Researcher: What is the target, and where does the antibody sit?

Modeller: It is a helix-turn-helix domain protein from Gemmata. The modelled site spans helices, loops and a strand, mixing charged side chains with hydrophobic patches. Nothing here is measured in a lab: every structure and outcome comes from prediction.

Researcher: The target sequence is MARPATPMFPEPTAEEICSEGALSPDGAAEFTSLSRPEIDRAIARGEIEIFRYGRRVLIAKREAVRWLATYLEASRQNAGRI

The starting antibody Fv is VH: QVQLVQSGGGLVKPGGSLRLSCAASGFTVGNSRMSWIRQAPGKGLEWVSDISADTGDTEYADFVKGRLTISRDNVKNSMYLHMNSLRVEDTAVYYCARVRYHALVWGQGTLVTVSA VL: EIVMTQSPGTLSLSPGETATLSCRASQMISSISLAWYQQRRGQAPRLLIYGASTRATDTPDRFRGSGSGTDFILTISRLEPEDFAVYYCQYDSGTSLTFGQGTKLEIK

Folding the sequences together gives this model.
């Protein structure tokens, strides 16, 4: 008998996640000023969470912001280390 | 609530085959990068294979050499590891995992024993 | 190919003490790619820290992750009996995962 998995990441509600709307992958690229292939790689690698409406892949705007901020913080931590 | 429930392990002779199953709940398997990791008795963790979110592209560790194949079934919300041509050194606990934010949430593990 | 090297291999301490576990990458890596796991005897690994320093929801605040570049540290303050386990660091390249060989934290 398997034990239930305990949540390991913060799990805000769908309403909280989508409170500022959602973006298509092209919209996320425009919003973040990154290329569409960069967004596609982030999706594939599990770096940015997606959901679907029918066949459409969507990214909550708050998730795009969270994802980009993670890279900014990592860049600050690695600055000057060569 | 995110949950990964594994099944399909057991005892098999060298050269044999098994299919390991990983049933997910609380998230959609096809929207997530998923992974298999193994651990031989008394040994460390060793990555086996990944399947990418959305596109389903696969990656394998070098030792796999085509003997192990990852797949998923979005209708059953499940992931599989198809194991063929098994060797004694493949004896391990096999874990499925969801990859999120470059980190793993683990299933409970399934023991595979390959013994003559 | 990036290799993750953990030290020490075994660390013997008593409850109440502070453990310092090291994880070194063979090349510089992004901190977002680094995670730490605890594995108690007979159990699946459990996520402790992701992004090098962010605690997972269930991780007590006595666990602290730090470091960047090639050198990463897991610090466990005020050791409790349940903390005596094996700890793994992990690097995610985006297409593959690499684990350190583990540090066993055992009771003195």
């Amino acid at each position: 008998m398997a034990r239930p998995a305990t949540p390991m990441f913060p799990e805000p509600t769908a309403e909280e996640i989508c409170s500022e709307g959602a973006l298509s992958p092209d919209g996320a690229a425009e919003f973040t000023s990154l290329s569409r292939p960069e967004i596609d790689r982030a999706i594939a690698r599990g770096e940015i969470e997606i959901f679907r409406y029918g066949r459409r892949v969507l990214i909550a705007k708050r998730e795009a912001v969270r994802w980009l901020a993670t890279y900014l913080e990592a860049s600050r931590q690695n600055a000057g280390r060569i | 609530q995110v949950q990964l429930v594994q099944s399909g392990g057991g005892l098999v002779k060298p050269g044999g085959s098994l299919r390991l199953s990983c049933a997910a709940s609380g998230f959609t398997v096809g929207n997530s990068r998923m992974s298999w990791i193994r651990q031989a008795p008394g040994k460390g963790l060793e990555w086996v294979s990944d399947i990418s979110a959305d596109t389903g592209d696969t990656e394998y560790a070098d030792f796999v050499k085509g003997r192990l194949t990852i797949s998923r079934d979005n209708v059953k919300n499940s992931m599989y590891l198809h194991m063929n041509s098994l060797r004694v050194e493949d004896t391990a606990v096999y874990y499925c995992a969801r990859v999120r934010y470059h980190a793993l949430v683990w299933g409970q593990g399934t023991l595979v024993t390959v013994s003559a | 190919e990036i290799v993750m090297t953990q030290s020490p291999g075994t660390l013997s301490l008593s409850p109440g003490e502070t453990a310092t576990l090291s994880c070194r990458a063979s090349q510089m890596i992004s901190s977002i790619s680094l995670a730490w796991y605890q594995q108690r005897r007979g159990q699946a690994p459990r996520l402790l820290i992701y992004g090098a320093s962010t605690r997972a929801t269930d991780t007590p605040d006595r666990f602290r992750g730090s470091g960047s570049g090639t050198d990463f540290i897991l610090t466990i303050s005020r050791l409790e009996p349940e903390d005596f386990a094996v700890y793994y660091c992990q690097y995610d390249s985006g297409t593959s995962l690499t684990f350190g060989q583990g540090t066993k934290l055992e009771i003195k």

Numbering is sequential along each chain. H: and L: mark the heavy and light chains, and unprefixed residues are the target's. Each trial is compared with the parent, the best design so far. What does H:Tyr101Ile/L:Gly94Arg do?

Modeller: Predicted affinity is lower. In CDR-H3, H:Ile101 keeps the tyrosine's packing against Phe9 and Arg66. In CDR-L3, L:Arg94 gains a salt bridge to Glu47 and a hydrogen bond to Tyr71 but lies near Arg45, while H:Arg100 approaches Arg66. Repulsion may outweigh the gains.

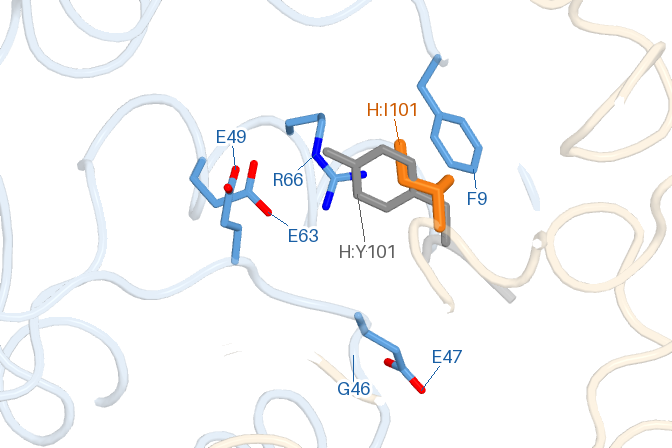
H:Tyr101Ile near Phe9 and Arg66, with the old side chain gray, the new one orange and target residues blue. Each close-up shows one of several predicted models, with close polar atoms joined by dashes; a bond that most other predictions lack is treated as absent in the text.

Researcher: And H:Ala53Tyr/H:Ala103Tyr?

Modeller: It underperforms badly in silico, with no reliable placement on the target. In the parent, H:Ala53 of CDR-H2 nestles against Ile43 and Ala44, bonding backbone to backbone with the latter, and H:Ala103 grazes Phe9. Either site may lack room for a ring.

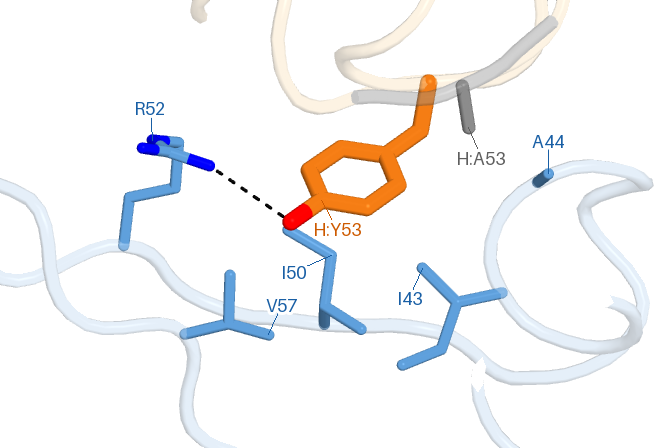
H:Ala53Tyr beside Ile43 and Ala44.

Researcher: What about H:Asp54Met/L:Ser30His?

Modeller: The predicted effect is negative. H:Met54 trades a salt bridge with Arg52 for wider packing on Ile43, Ile50 and Val57, and L:His30 in CDR-L1 hydrogen-bonds to Asn78. These contacts do not clearly explain the decline.

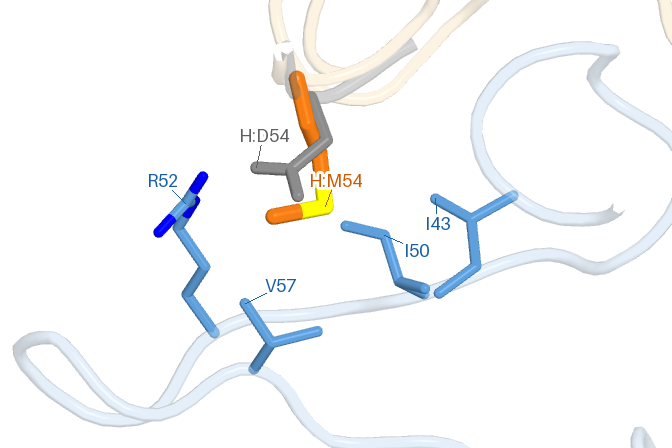
H:Asp54Met among Ile43, Ile50, Arg52 and Val57.

Researcher: How does H:Ser52Leu/H:Tyr101Trp fare?

Modeller: Predicted binding is much weaker, and the pose is uncertain. Both mutations enlarge residues that already touch the target, H:Ser52 at Ala44 and H:Tyr101 at Phe9 and Arg66, so crowding is plausible.

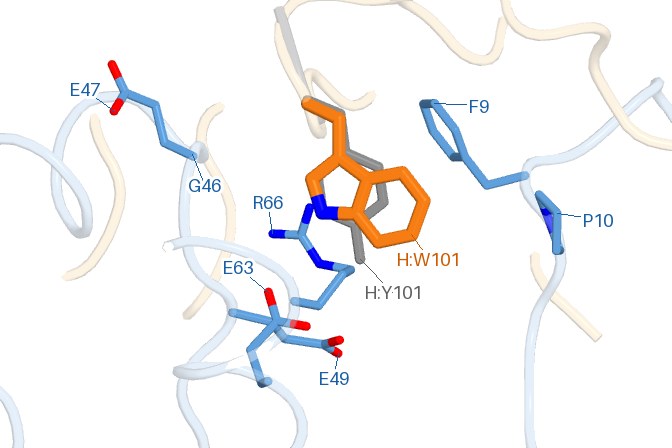
H:Tyr101Trp near Phe9, Glu63 and Arg66.

Researcher: And H:Ser52Asn/H:Asp57Asn?

Modeller: It underperforms in silico, again without a dependable pose. H:Asp57 has no stable target contact to lose. Both replacements of H:Ser52 are larger, hinting at limited space beside Ala44, though neither comes alone.

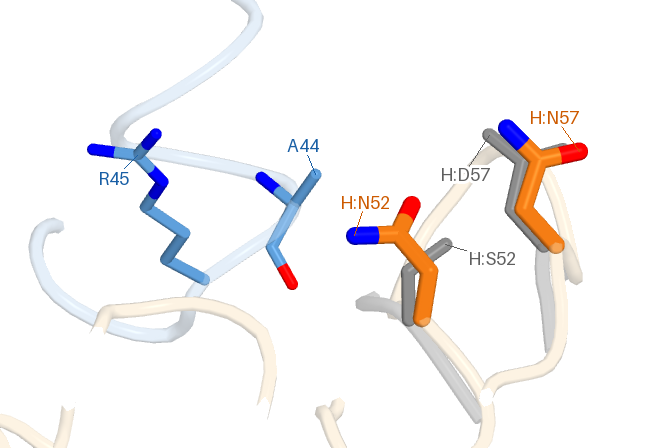
H:Ser52Asn/H:Asp57Asn, overlaid on the parent's pose, near Ala44 and Arg45.

Researcher: What does L:Tyr50Leu do?

Modeller: Predicted affinity is higher, making this the parent. The framework residue switches from Phe9 to Met8, and the pose moves. Other contacts with Phe9 and Ala74 disappear, but H:Tyr101 now reaches Glu47 and hydrogen-bonds to Glu63. The smaller hydrophobic side chain may let the antibody settle differently.

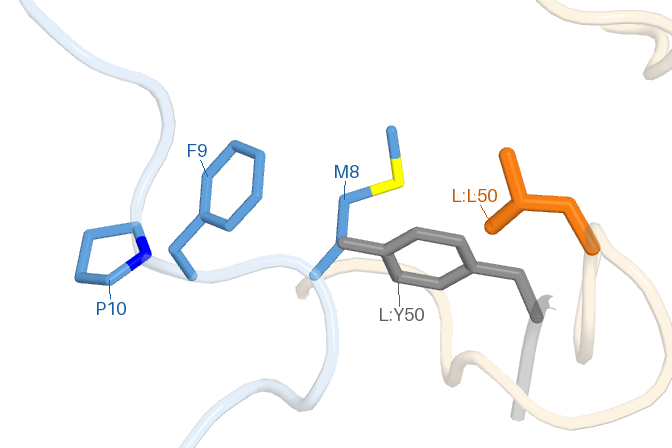
L:Tyr50Leu beside Met8, Phe9 and Pro10.

Researcher: What about H:Tyr101His/H:His102Asn/L:Ile32Arg?

Modeller: Predicted affinity is about level, so the parent stays. In a shifted pose, L:Arg32 in CDR-L1 pairs with Glu47 and engages Thr70 and Tyr71, where isoleucine only brushes Thr70. H:His101 hydrogen-bonds to Glu63 and Arg66, but packing on Glu47 fades at both heavy-chain positions. Gains and losses may cancel.

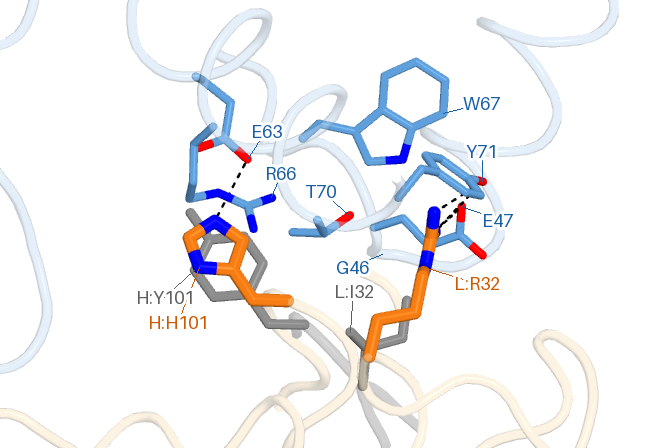
H:Tyr101His and L:Ile32Arg around Glu47, Glu63, Arg66 and Tyr71.

Researcher: And H:Asp54Val/L:Ile32Arg?

Modeller: This outperforms the parent in silico and replaces it. H:Val54 gives up Ile50 and the Arg52 salt bridge to rest on Ile43. L:Arg32 lies against Thr70 and Tyr71, hydrogen-bonding to the tyrosine. Its length and polar tip seem to suit that helix, but either mutation could supply the gain.

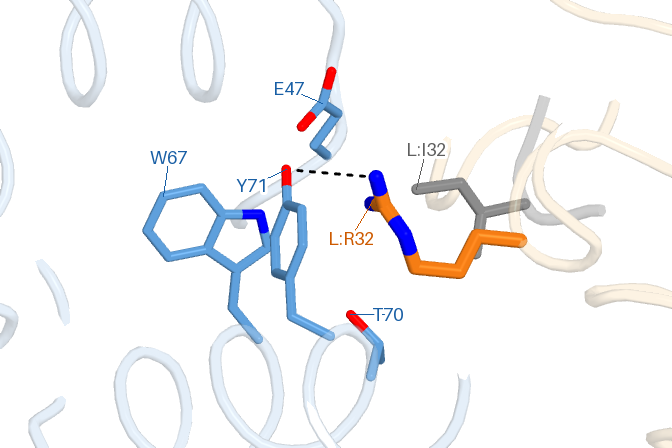
L:Ile32Arg beside Thr70 and Tyr71.

Researcher: How about H:His102Lys/H:Leu104Val?

Modeller: The predicted effect is strongly negative. H:His102 rests on Glu47, whereas lysine puts a positive charge near Arg66, probably causing repulsion. Position H:104 makes only a glancing contact either way, and packing on Pro4, Met8 and Arg52 is lost elsewhere.

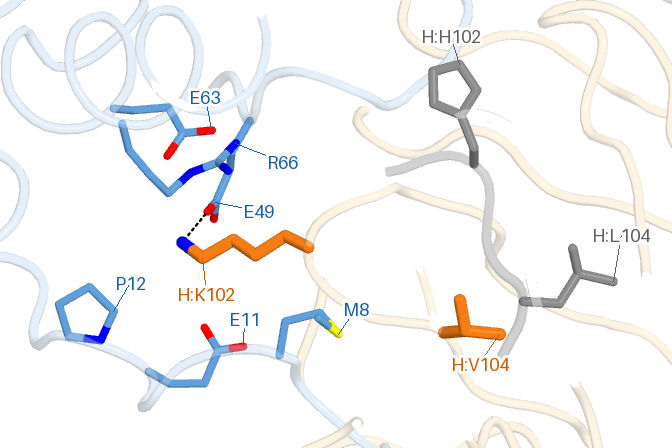
H:His102Lys/H:Leu104Val near Met8 and Arg66, with the parent overlaid on the new pose.

Researcher: What happens with H:Val99Ala/H:Tyr101Phe/L:Arg32Lys?

Modeller: Predicted affinity is far lower. Lacking the hydroxyl, H:Phe101 loses hydrogen bonds to Glu49 and Glu63. L:Lys32 loses the Tyr71 bond, and H:Arg98 its salt bridge to Glu49, while H:Ala99 gives up little. Even conservative mutations can strip away polar contacts, which may explain the drop.

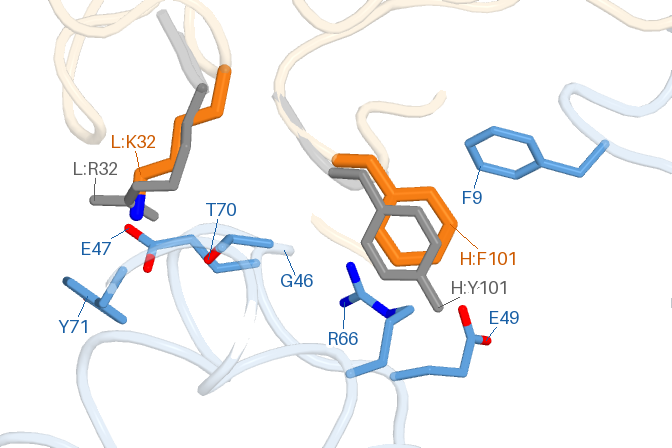
H:Tyr101Phe and L:Arg32Lys near Glu49, Arg66 and Tyr71.

Researcher: And H:Arg100Lys/H:Tyr101Lys?

Modeller: Predicted binding is weaker. H:Lys100 keeps the salt bridges to Glu11 and Glu49 but leaves Met8. H:Lys101 loses the tyrosine's bonds to Glu49 and Glu63 and lies against Arg66, suggesting repulsion again.

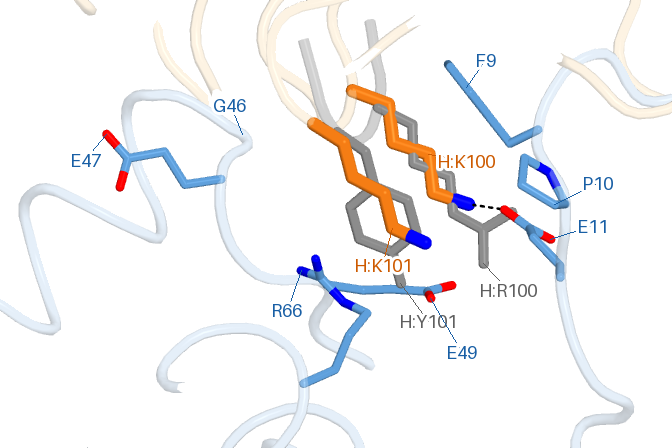
H:Arg100Lys/H:Tyr101Lys near Glu11, Glu49 and Arg66.

Researcher: What about H:Arg98His/H:Val99Leu?

Modeller: It underperforms in silico. Shorter and mostly neutral, H:His98 drops the Glu49 salt bridge, and H:Tyr101 loses its bond there too. H:Leu99, like valine, just skims Arg45 and Gly46, so it seems to offer no compensation.

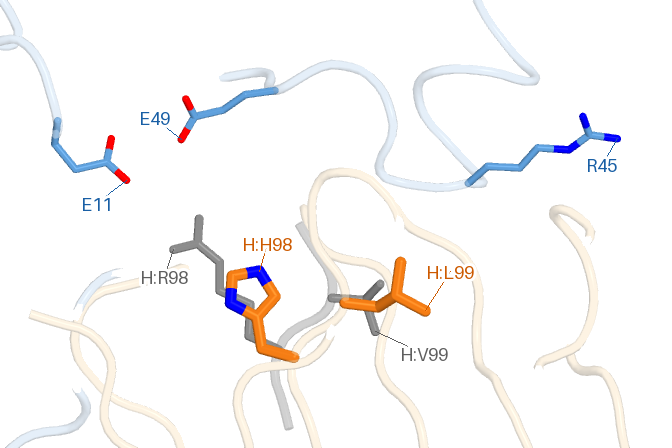
H:Arg98His/H:Val99Leu near Arg45 and Glu49.

Researcher: How does H:Val105Ser/L:Leu50Ile/L:Gly94Val compare?

Modeller: Predicted binding is much weaker. H:Ser105 loses valine's packing on Ala5 and Met8, and H:Arg100 also leaves Met8. L:Ile50 touches Phe9, as leucine does in this parent, and L:Val94 meets Arg45. Lost hydrophobic contact with the target's N-terminal stretch is one possible cause.

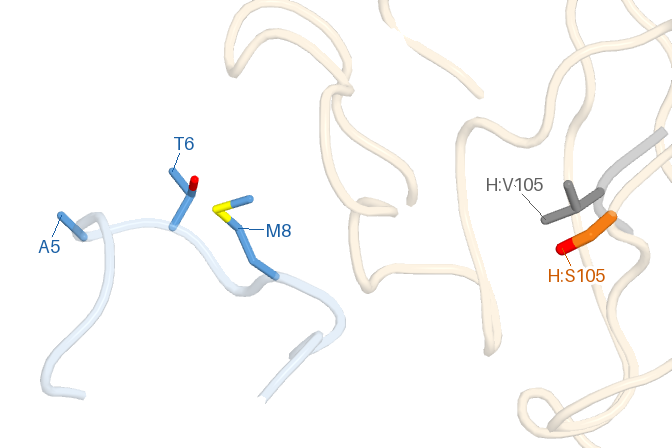
H:Val105Ser beside Ala5, Thr6 and Met8.

Researcher: And H:Gly26Ile/H:Tyr101Asn?

Modeller: The predicted effect is roughly neutral, and the parent stays. Neither residue at H:26 contacts the target steadily. The pose changes, H:Asn101 keeps only the backbone bond to Gly46, and L:Arg32 gains a bond to Thr70. The tyrosine's many contacts therefore appear dispensable here.

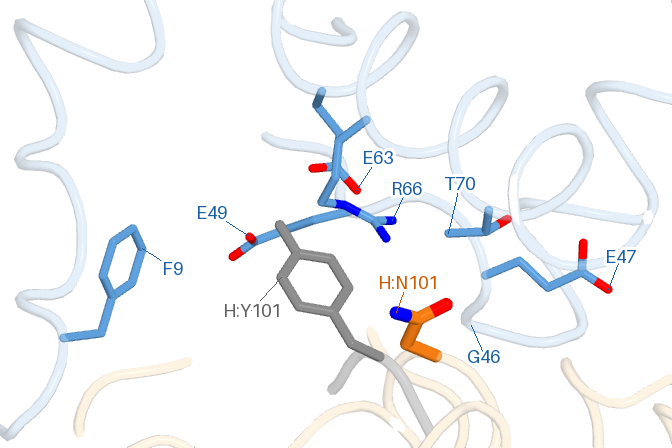
H:Tyr101Asn near Gly46, Glu63 and Arg66.

Researcher: What does H:Asn31Asp/H:Thr55Tyr do?

Modeller: Predicted binding is stronger, and this becomes the parent. In CDR-H1, H:Asp31 turns a hydrogen bond with Arg52 into a salt bridge. Where threonine only grazes Ala44, H:Tyr55 covers Asp40, Ile43 and Ala44 and hydrogen-bonds to Asp40. Charge pairing and ring packing could both contribute.

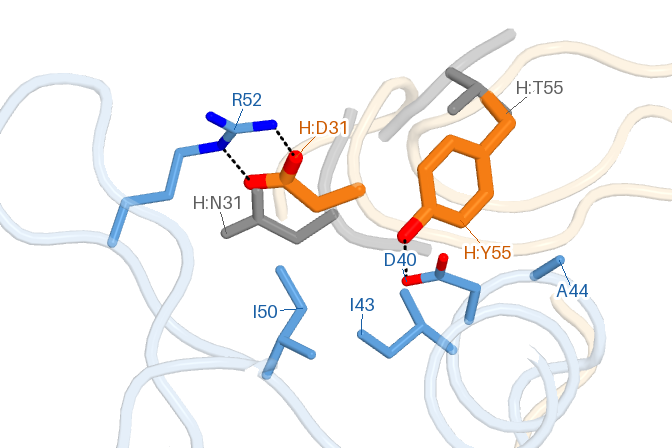
H:Asn31Asp/H:Thr55Tyr against Asp40, Ile43, Ala44 and Arg52.

Researcher: What about H:Tyr55Gly/H:Arg100Met/L:Ser31Glu?

Modeller: Predicted affinity is far lower. H:Gly55 forfeits all the ring's contacts, and H:Met100 packs more widely but cannot form a salt bridge with Glu49. L:Glu31 leans on Gln77, while L:Met28 leaves Arg81. The heavy-chain losses are the likeliest causes.

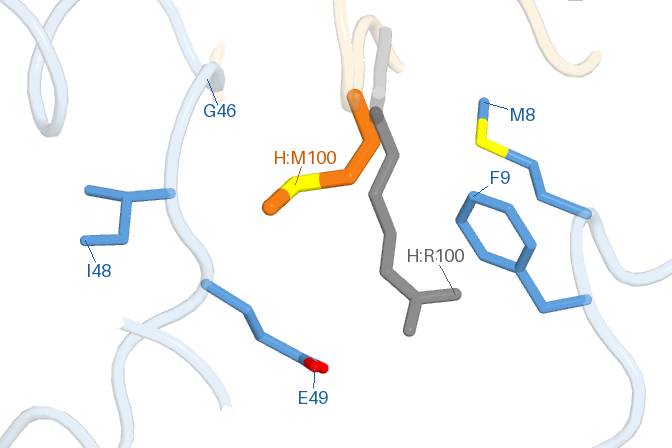
H:Arg100Met near Met8, Ile48 and Glu49.

Researcher: And H:Ser32Asn/H:Tyr101His/H:His102Asn?

Modeller: The predicted effect is positive, so this is kept. H:His101 packs less than tyrosine but retains the Gly46 and Glu63 bonds and adds one to Arg66. H:Asn102 loosens on Glu47, and position H:32 still has no lasting contact. The pose shifts away from Pro4 and Ala5, and L:Thr57 bonds to Glu11. The same CDR-H3 pair appears in an earlier neutral trial, so the background or H:Asn32 may matter.

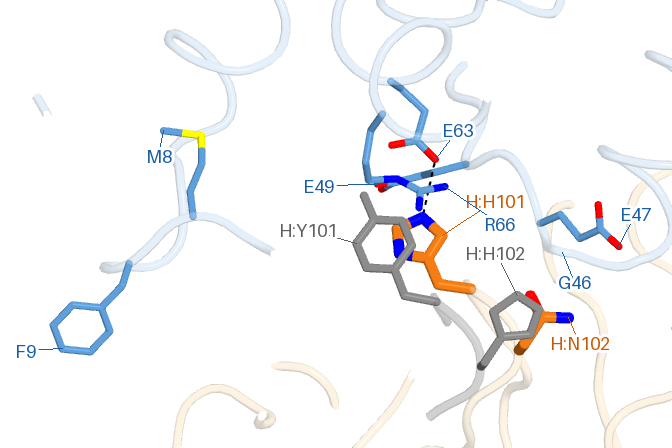
H:Tyr101His/H:His102Asn near Gly46, Glu47, Glu63 and Arg66.

Researcher: Which design is best overall?

Modeller: That last one, which far outperforms the start in silico and has a confidently predicted interface. It carries H:Asn31Asp/H:Ser32Asn/H:Asp54Val/H:Thr55Tyr/H:Tyr101His/H:His102Asn/L:Ile32Arg/L:Tyr50Leu.

Its sequence is VH: QVQLVQSGGGLVKPGGSLRLSCAASGFTVGDNRMSWIRQAPGKGLEWVSDISAVYGDTEYADFVKGRLTISRDNVKNSMYLHMNSLRVEDTAVYYCARVRHNALVWGQGTLVTVSA VL: EIVMTQSPGTLSLSPGETATLSCRASQMISSRSLAWYQQRRGQAPRLLILGASTRATDTPDRFRGSGSGTDFILTISRLEPEDFAVYYCQYDSGTSLTFGQGTKLEIK

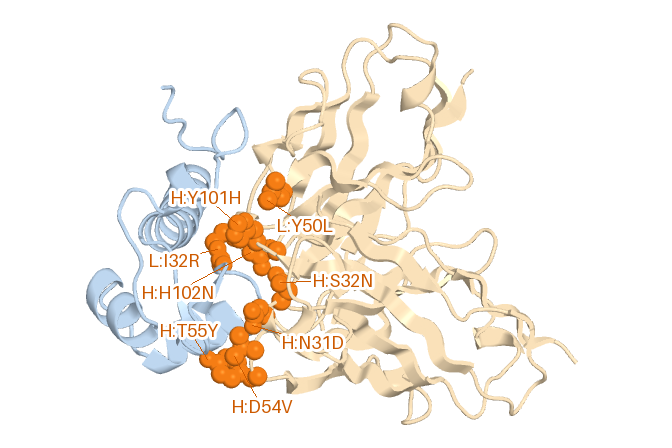
The final complex, with the target pale blue, the antibody pale orange and mutated side chains as orange spheres.

Researcher: So what does this target want from a binder?

Modeller: Against the helix bearing Asp40, Ile43 and Ala44, the predictions favor small residues at H:52 and H:53, valine at H:54 and tyrosine at H:55. They favor complementary charges: H:Asp31 for Arg52, H:Arg100 for Glu49, and L:Arg32 for Glu47, where it also bonds to Thr70 and Tyr71. H:Arg33, never varied, holds the Arg45 backbone.

At H:101 they favor a neutral hydrogen-bonding side chain, with the backbone bonded to Gly46. At L:50 they prefer leucine to tyrosine, the only mutation isolated, so the other preferences are less certain. They disfavor added positive charge near Arg45 or Arg66, extra bulk at H:52 or H:53, and giving up the salt bridge between H:Arg100 and Glu49.